# An antibody Fv against a helical face of a DUF4440 protein

A glutamate juts from a helix in the middle of this site, with small nonpolar residues around it and a lysine one turn along. The target is a DUF4440 domain-containing protein from Syntrophoarchaeum. No assay was run: the structures were predicted, and each outcome was a computed judgment of the interface.

Target sequence: MGLSARETLERHAKAAIEGDMDTVLKDLTPEIAENIGPVAEALAKIKPTSFEIMEEVKEGDRYIFKYRYIGSEGDLKLKTTWELQGDQWKVVAAEPL

Starting Fv: VH: EVQLVQSGAEVKKPGESLRISCKGSGYSLTNDHVEWVRQMPGKGLEWMGDIILILDVITYSPSFQGHVTISADKSISTAYLQWSSLKASDTAMYYCARKRYTRGGFGIYWGQGTLVTVSS VL: DIVMTQTPLSLPVTPGEPASISCKSSQSLESPYFGDDLLTWYLQKPGQSPQLLIYWASERASGVPDRFSGSGSGTDFTLKISRVEAEDVGVYYCQNSNNLPYTFGQGTKLEIK

Co-folded model of the target and the binder:
Amino acid sequence: MGLSARETLERHAKAAIEGDMDTVLKDLTPEIAENIGPVAEALAKIKPTSFEIMEEVKEGDRYIFKYRYIGSEGDLKLKTTWELQGDQWKVVAAEPL
Amino acid sequence: EVQLVQSGAEVKKPGESLRISCKGSGYSLTNDHVEWVRQMPGKGLEWMGDIILILDVITYSPSFQGHVTISADKSISTAYLQWSSLKASDTAMYYCARKRYTRGGFGIYWGQGTLVTVSS
Amino acid sequence: DIVMTQTPLSLPVTPGEPASISCKSSQSLESPYFGDDLLTWYLQKPGQSPQLLIYWASERASGVPDRFSGSGSGTDFTLKISRVEAEDVGVYYCQNSNNLPYTFGQGTKLEIK
Repeated sequence: MGLSARETLERHAKAAIEGDMDTVLKDLTPEIAENIGPVAEALAKIKPTSFEIMEEVKEGDRYIFKYRYIGSEGDLKLKTTWELQGDQWKVVAAEPL
Repeated sequence: EVQLVQSGAEVKKPGESLRISCKGSGYSLTNDHVEWVRQMPGKGLEWMGDIILILDVITYSPSFQGHVTISADKSISTAYLQWSSLKASDTAMYYCARKRYTRGGFGIYWGQGTLVTVSS
Repeated sequence: DIVMTQTPLSLPVTPGEPASISCKSSQSLESPYFGDDLLTWYLQKPGQSPQLLIYWASERASGVPDRFSGSGSGTDFTLKISRVEAEDVGVYYCQNSNNLPYTFGQGTKLEIK
């Protein structure tokens, strides 16, 4: 019925590229959202135009993605862990690569 | 009260190496972002680069790329600025500034400065 | 590199009178990520570190007197001091935080005449 974890990541990354931070925030647990300032600053620096999923791993009920934002001023590579919470996939852990 | 403490003044000769530090008080700072700013004697402020500690993202001004190294030790809330080979033109005051994000805004806190003198 | 141009570079003021400082950037400072213009104003008093006055073009930092105000958007920004006091003496800098490199303006030296 809802989006898959991969489909949710793709919407999330597209929103980040477009600067739609409201959509980006909705995909985050409140704990992860508290750190959005530094992430927004990094995205604003690189000015991404595309993204690329480098790796997708399922561990139990969680999905782990390694992906990068690709921009005119550089790349931002992230590892995010996603859990299904209700009918929405949410980022529950995030770290740089 | 948030406070940034920089390492003490340095007197060096050209060709010597140097690392200066910027340590934050208040251990639970949530938005660890440190900028380095140079001020040459009698001159304005020059952005050298920054580090976004939580993401390990380091960015340099083109004017300083390859001449300095920015790094950090997150475990002790400390950022570093380093030269492998100082020049006389590196004589300046060096400031660190730390951005802190809060709900509804943010703050920027400056260290006291580290005076570096490089005698030719 | 983005150029930040401050006007005037020297600003002698009589105490109690208003002051206005212009900062113009060569590129827009509007950010979709923050929903604001990423323009910061600092004051560096004689012999001191810079201190934050205004962030995001118009937001007054904590502890900054309300006689300081920032305005503008896109490429044109203004810092106003409604009534200059002796403690306001120093050099005012604008900084771009939207476009790398995050350059400062040249500074505006405010002095009591």

Numbering is sequential along each chain, not by an antibody scheme. Antibody residues are marked heavy or light, and unmarked residues are the target's. Each variant was built on the parent, the best design at that point.

## The central helix and its neighboring pocket

The first variant was heavy N31T + heavy I54L + heavy T102G. The asparagine had packed on P38, the isoleucine on N35 and P38, and the threonine had no steady contact. The binder ended up with better predicted binding, and this variant became the parent. Heavy L54 kept the same partners, heavy T31 only grazed them, and heavy G102 stayed clear, so the contacts did not explain the gain.

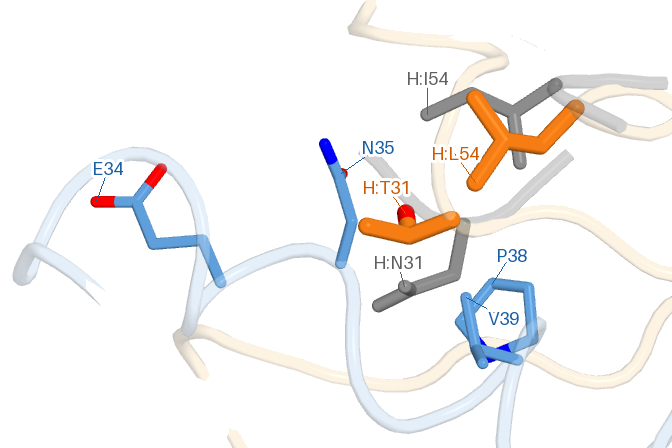
Heavy I54L and heavy N31T beside E34, N35, P38 and V39, with old side chains gray, new ones orange and target residues blue. Each close-up shows one of several predicted models, with close polar atoms joined by dashes; the text counts only contacts that most of the models share.

Light Y33F + light N98D came next. The tyrosine had sat in a pocket of G19, M21, L43 and A44, hydrogen-bonding to the A16 and I17 backbone, while the asparagine's backbone bonded to K47. With this pair, predicted binding weakened sharply. Phenylalanine still packed in the pocket but had no hydroxyl for the backbone bonds, and light D98 barely reached K47. Either loss could have mattered.

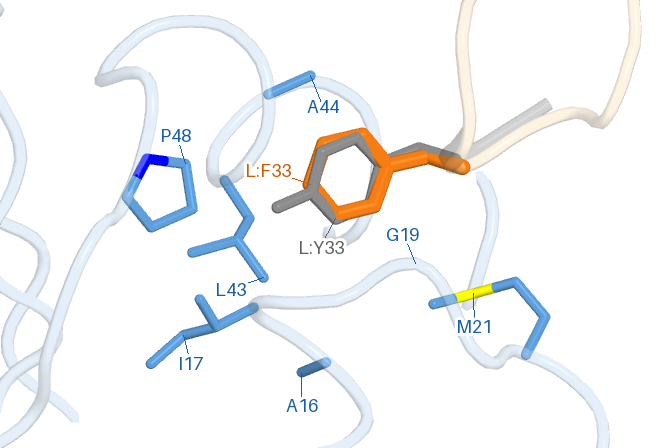
Light Y33F among A16, I17, G19, M21, L43, A44 and P48.

Heavy L54M + light Y33F replaced the leucine on N35 and P38 along with the same pocket tyrosine. Relative to the parent, the modelled interaction was much weaker. Methionine kept only N35, and phenylalanine again made no backbone bonds. The shared mutation cast suspicion on the missing hydroxyl, though it was never tested alone.

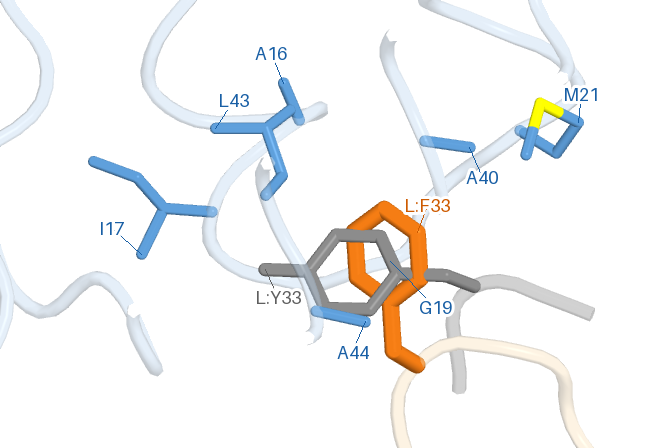
Light Y33F with A16, I17, G19, M21, A40, L43 and A44.

In heavy V57Q + heavy Y101L + light F34M, the valine had brushed K45 and L76, the tyrosine had covered G37 and P38 while bonding to E41, and the phenylalanine had packed on A40 and E41. By the model's reckoning, this was a far weaker binder. Heavy L101 kept only G37, light M34 shifted to A40 and A44, and heavy Q57 made glancing contacts. Removing both rings around E41 probably hurt, and light Y33 also lost its bond to A16.

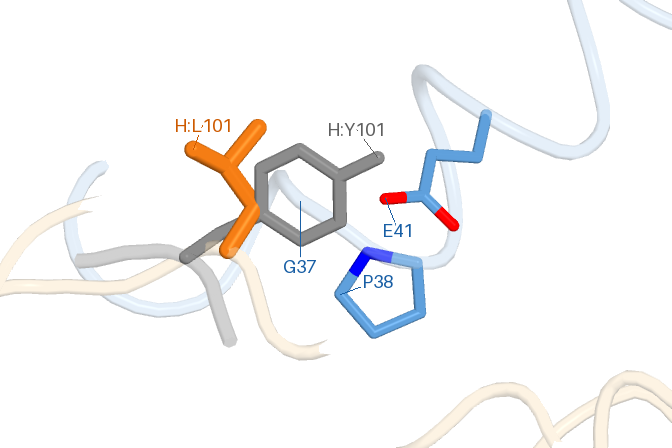
Heavy Y101L against G37, P38 and E41.

Heavy H33F + heavy L54R + light Y33S changed the histidine on E41, the leucine on N35 and P38, and the pocket tyrosine. Predicted binding ended up far worse. The model could not place the antibody confidently, leaving no contacts to interpret, though serine would be expected to leave the pocket largely empty.

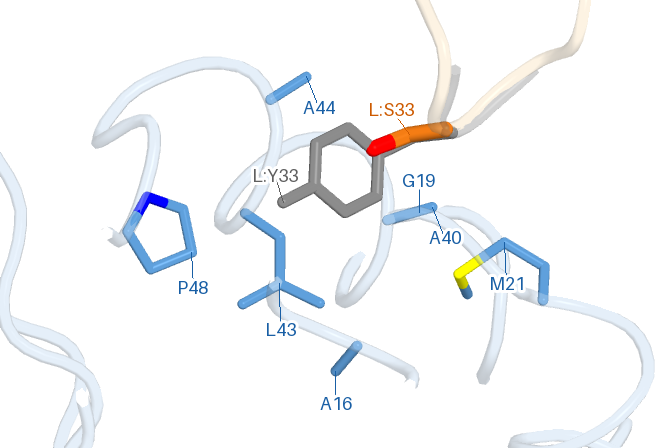
Light Y33S laid onto the parent's pose, near A16, G19, M21, L43 and A44.

## The charged pair, E41 and K45

Heavy H33S + light Y102R replaced residues that had packed on E41 and K45, respectively. Predicted binding held steady, and the parent was kept. Serine hydrogen-bonded to E41 and arginine formed a salt bridge with it, but the arginine also lay near the positive K45, and light N98 lost its bond to K47. The gains and costs may have cancelled.

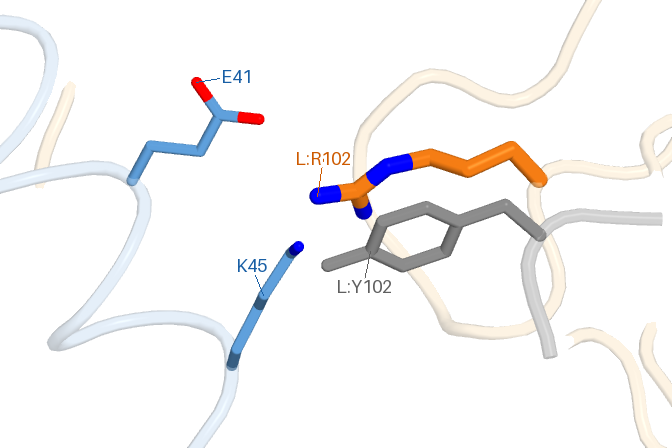
Light Y102R beside E41 and K45.

Heavy I52K + heavy Y101R put positive charges where isoleucine had packed on P38, E41 and A42 and tyrosine had covered G37 and P38 and bonded to E41. The predicted interaction became much weaker. No reliable pose emerged. Even beside a glutamate, long charged side chains were probably poor substitutes on this largely nonpolar patch.

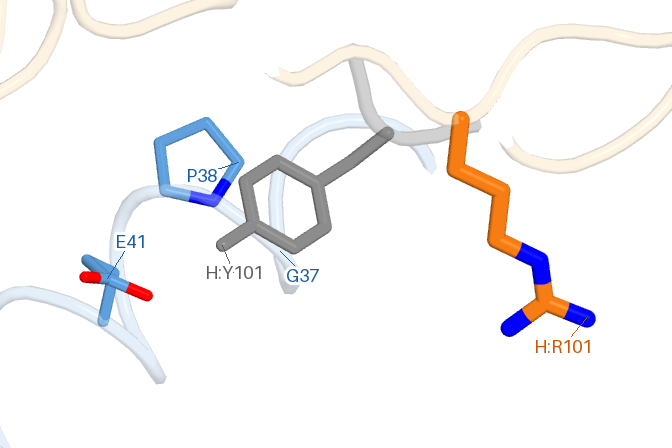
Heavy Y101R laid onto the parent's pose, by G37, P38 and E41.

Heavy T31S + light F34G trimmed a threonine that grazed N35 and P38 and removed the ring on A40 and E41. The model rated this a much weaker binder than the parent. Serine gained a hydrogen bond to N35, but glycine made no steady contact. Lost packing and a more flexible loop were plausible causes.

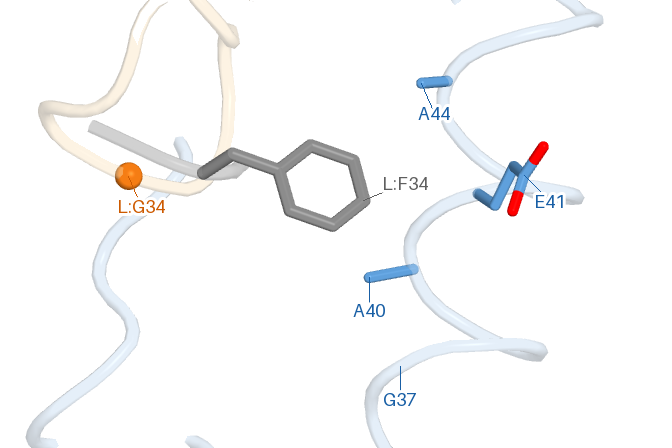
Light F34G opposite G37, A40, E41 and A44.

Heavy D50Y + light Y33V replaced the pocket tyrosine and an aspartate that formed a salt bridge with K45 while lying close to the like-charged E41. Predicted binding came out far worse. The antibody adopted a different pose, with heavy Y50 bonding to the E34 backbone and light V33 on L76 and P96. The two old residues had perhaps helped fix its orientation.

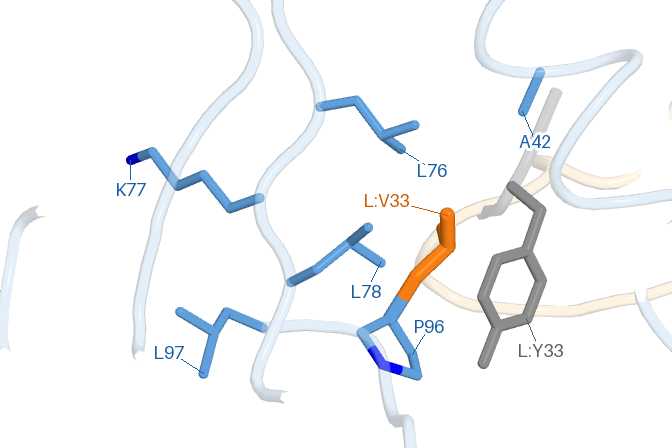
Light Y33V, with the parent laid onto the new pose, near A42, L76, L78 and P96.

## The pocket rim and the middle of the helix

In heavy T30I + light P32K + light F34L, the threonine had no steady contact, the proline had rested on G19, and the phenylalanine on A40 and E41. With these mutations, predicted binding weakened. Lysine reached E18 and the I17 backbone, leucine packed on A40 and A44, and heavy I30 stayed clear. Light Y33 lost its A16 bond and M21 packing, suggesting that changing its neighbors had unsettled it.

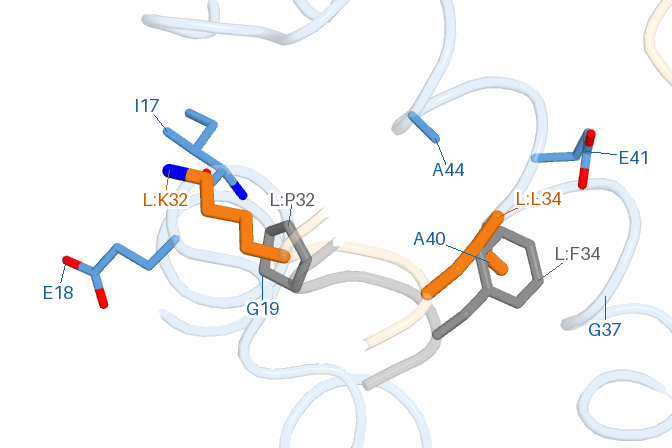
Light F34L and light P32K near I17, E18, G19, A40, E41 and A44.

Heavy T30Y + light S31Q + light Y33H changed that same free threonine, a serine skimming A44, and the pocket tyrosine. The modelled interaction was weaker than the parent's. Heavy Y30 found no partner, glutamine packed on A44, and histidine kept the A16 bond but lost I17 and A44. A smaller ring that could still donate a hydrogen bond may have been a partial substitute.

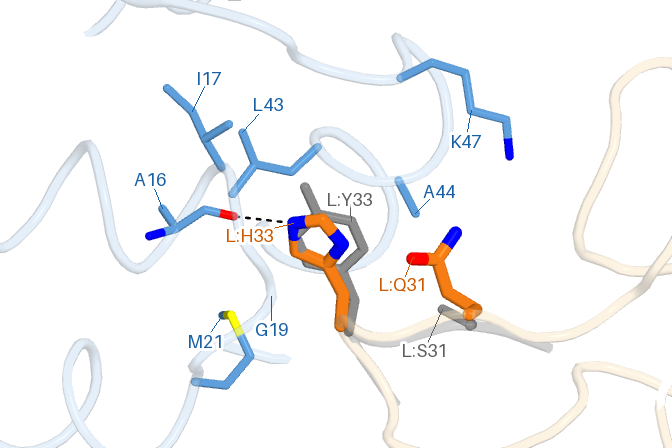
Light Y33H and light S31Q with A16, I17, G19, M21, L43, A44 and K47.

Light Y33V + light Y102E replaced the tyrosines in the pocket and on K45. By the model's reckoning, this was a far weaker binder. Valine touched only A44 and P48, with no backbone bonds. Glutamate formed a salt bridge with K45 but sat near E41, the mirror image of arginine's problem there. Both the vacated pocket and repulsion could have contributed.

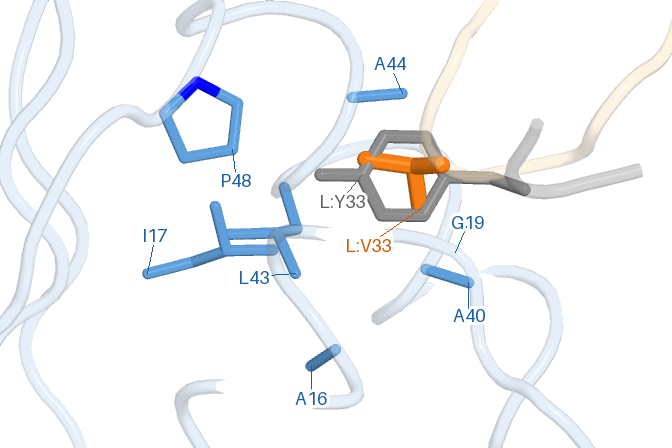
Light Y33V facing A16, I17, G19, L43, A44 and P48.

Heavy K99Y + light L100Y replaced a lysine salt-bridged to E41 and a leucine just touching K45. The binder ended up far worse in predicted binding. Its placement was too uncertain to read contacts from, but tyrosine could not supply the lost charge, and two added rings may have crowded the interface.

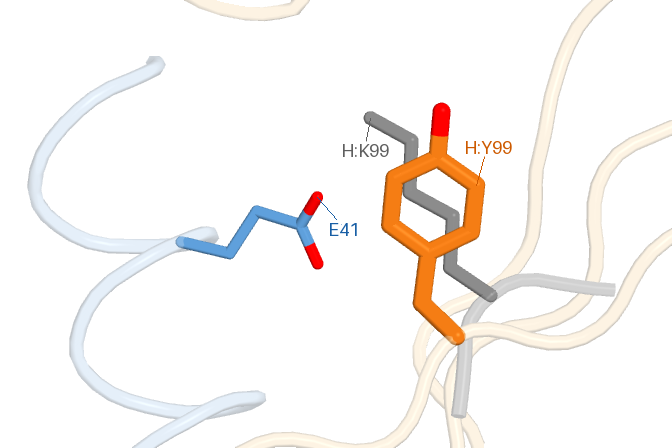
Heavy K99Y and the target's E41.

Heavy H33I + light Y33W changed the histidine on E41 and the tyrosine that filled the pocket and bonded to A16 and I17. Predicted binding improved, and this variant became the parent. Isoleucine packed on P38 as well as E41. Tryptophan kept the A16 bond, gave up I17 and M21, and extended to K47 and P48. Its broad ring and NH donor plausibly suited the pocket, though either mutation could have driven the gain.

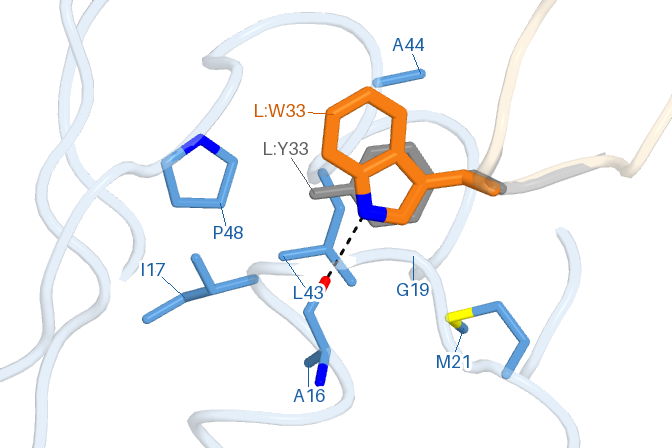
Light Y33W among A16, I17, G19, M21, L43, A44 and P48.

## The edges of the site and the helix face

In heavy I52V + heavy L55F + heavy Y101I, the isoleucine had packed on E41, A42 and K45, the leucine on V39 and L76, and the tyrosine on G37, P38 and E41, bonding to the last. The predicted interaction became much weaker. Valine stayed on the helix and phenylalanine added A42, L78 and P96, but heavy I101 hardly met the target and light W33 lost its A16 bond. Extra peripheral packing apparently could not offset these losses.

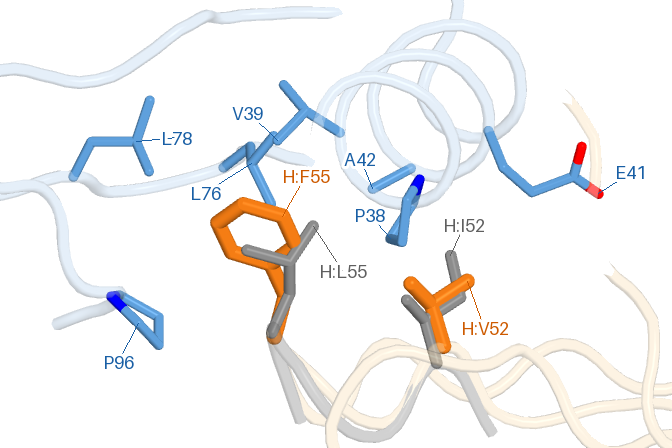
Heavy L55F and heavy I52V against P38, V39, E41, A42, L76, L78 and P96.

Light E30Y + light P32I replaced a glutamate with no steady contact and a proline that by then only grazed E18 and G19. The model rated this a stronger binder, and it became the parent. Isoleucine packed on both rim residues, while light Y30 made no steady contact. Heavy T59 also engaged K45, and light L100 reached E73. Fuller rim packing may have helped, as might an indirect effect of the tyrosine.

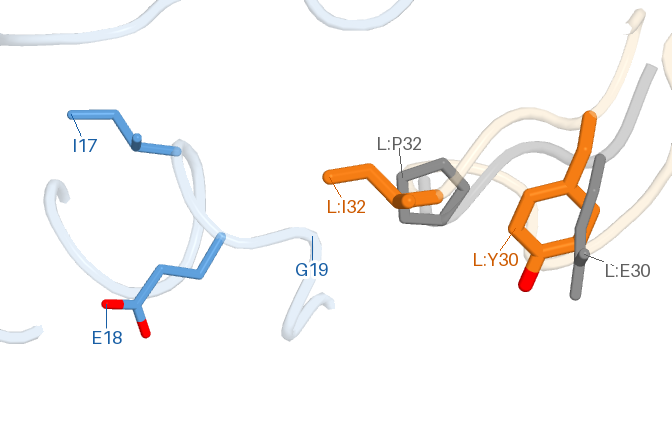
Light P32I and light E30Y near I17, E18 and G19.

Heavy L54F + light F34I changed the leucine on N35 and P38 and the phenylalanine on A40, E41 and A44. Predicted binding ended up about the same, so the parent stayed. Heavy F54 traded P38 for V39, and light I34 kept only A40. A ring at light 34 thus seemed dispensable, at least in this pairing.

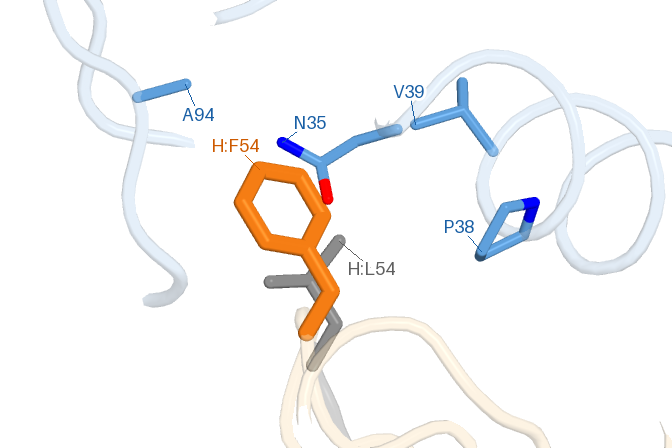
Heavy L54F with N35, P38, V39 and A94.

Heavy I33Y + heavy D50V + light F34P replaced the isoleucine on P38 and E41, the aspartate paired with K45, and the phenylalanine on A40, E41 and A44. With these, predicted binding weakened drastically. The model settled on no trustworthy pose. Crowding, the missing salt bridge and a proline-distorted loop were all possible causes.

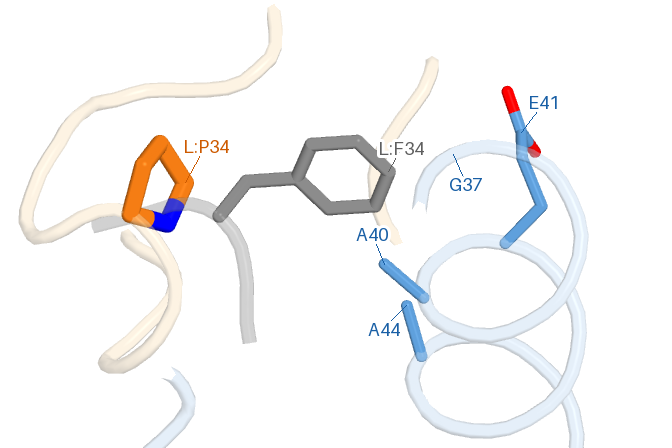
Light F34P laid onto the parent's pose, by G37, A40, E41 and A44.

## What the target wants

The best design carried heavy N31T + heavy H33I + heavy I54L + heavy T102G and light E30Y + light P32I + light Y33W. Its interface was modelled with confidence, and its predicted binding was far better than the start's.

Final Fv: VH: EVQLVQSGAEVKKPGESLRISCKGSGYSLTTDIVEWVRQMPGKGLEWMGDIILLLDVITYSPSFQGHVTISADKSISTAYLQWSSLKASDTAMYYCARKRYGRGGFGIYWGQGTLVTVSS VL: DIVMTQTPLSLPVTPGEPASISCKSSQSLYSIWFGDDLLTWYLQKPGQSPQLLIYWASERASGVPDRFSGSGSGTDFTLKISRVEAEDVGVYYCQNSNNLPYTFGQGTKLEIK

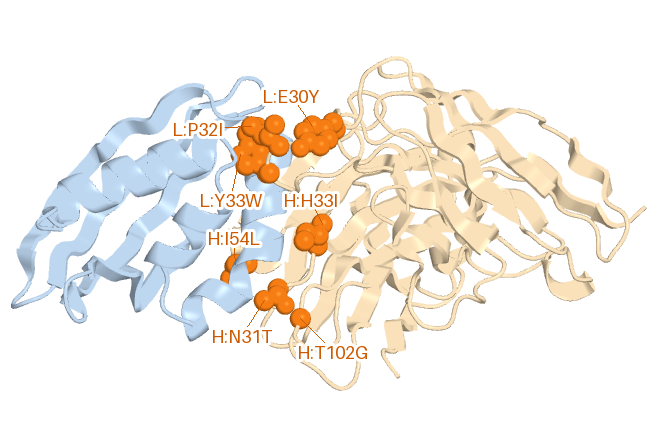
The final complex, with the target pale blue, the antibody pale orange and side chains that differ from the start as orange spheres.

No mutation was tested alone, so these lessons are inferences. At light 33, the predictions favored a large ring able to donate a hydrogen bond to the A16 backbone: tryptophan or tyrosine. Variants with histidine, phenylalanine, valine or serine there all fell behind.

On the helix, they favored keeping heavy K99 and heavy Y101 on E41, and heavy D50 on K45. Around these polar contacts, the preferred side chains were nonpolar: isoleucine at heavy 33 and 52, leucine or phenylalanine at heavy 54, phenylalanine or isoleucine at light 34, and isoleucine at light 32 on the pocket rim.

The predictions argued against large aromatics at heavy 33, positive charges at heavy 52 and 101, and glycine or proline at light 34. Neither charge tried at light 102 brought a predicted gain, probably because attracting one of E41 and K45 meant approaching the other.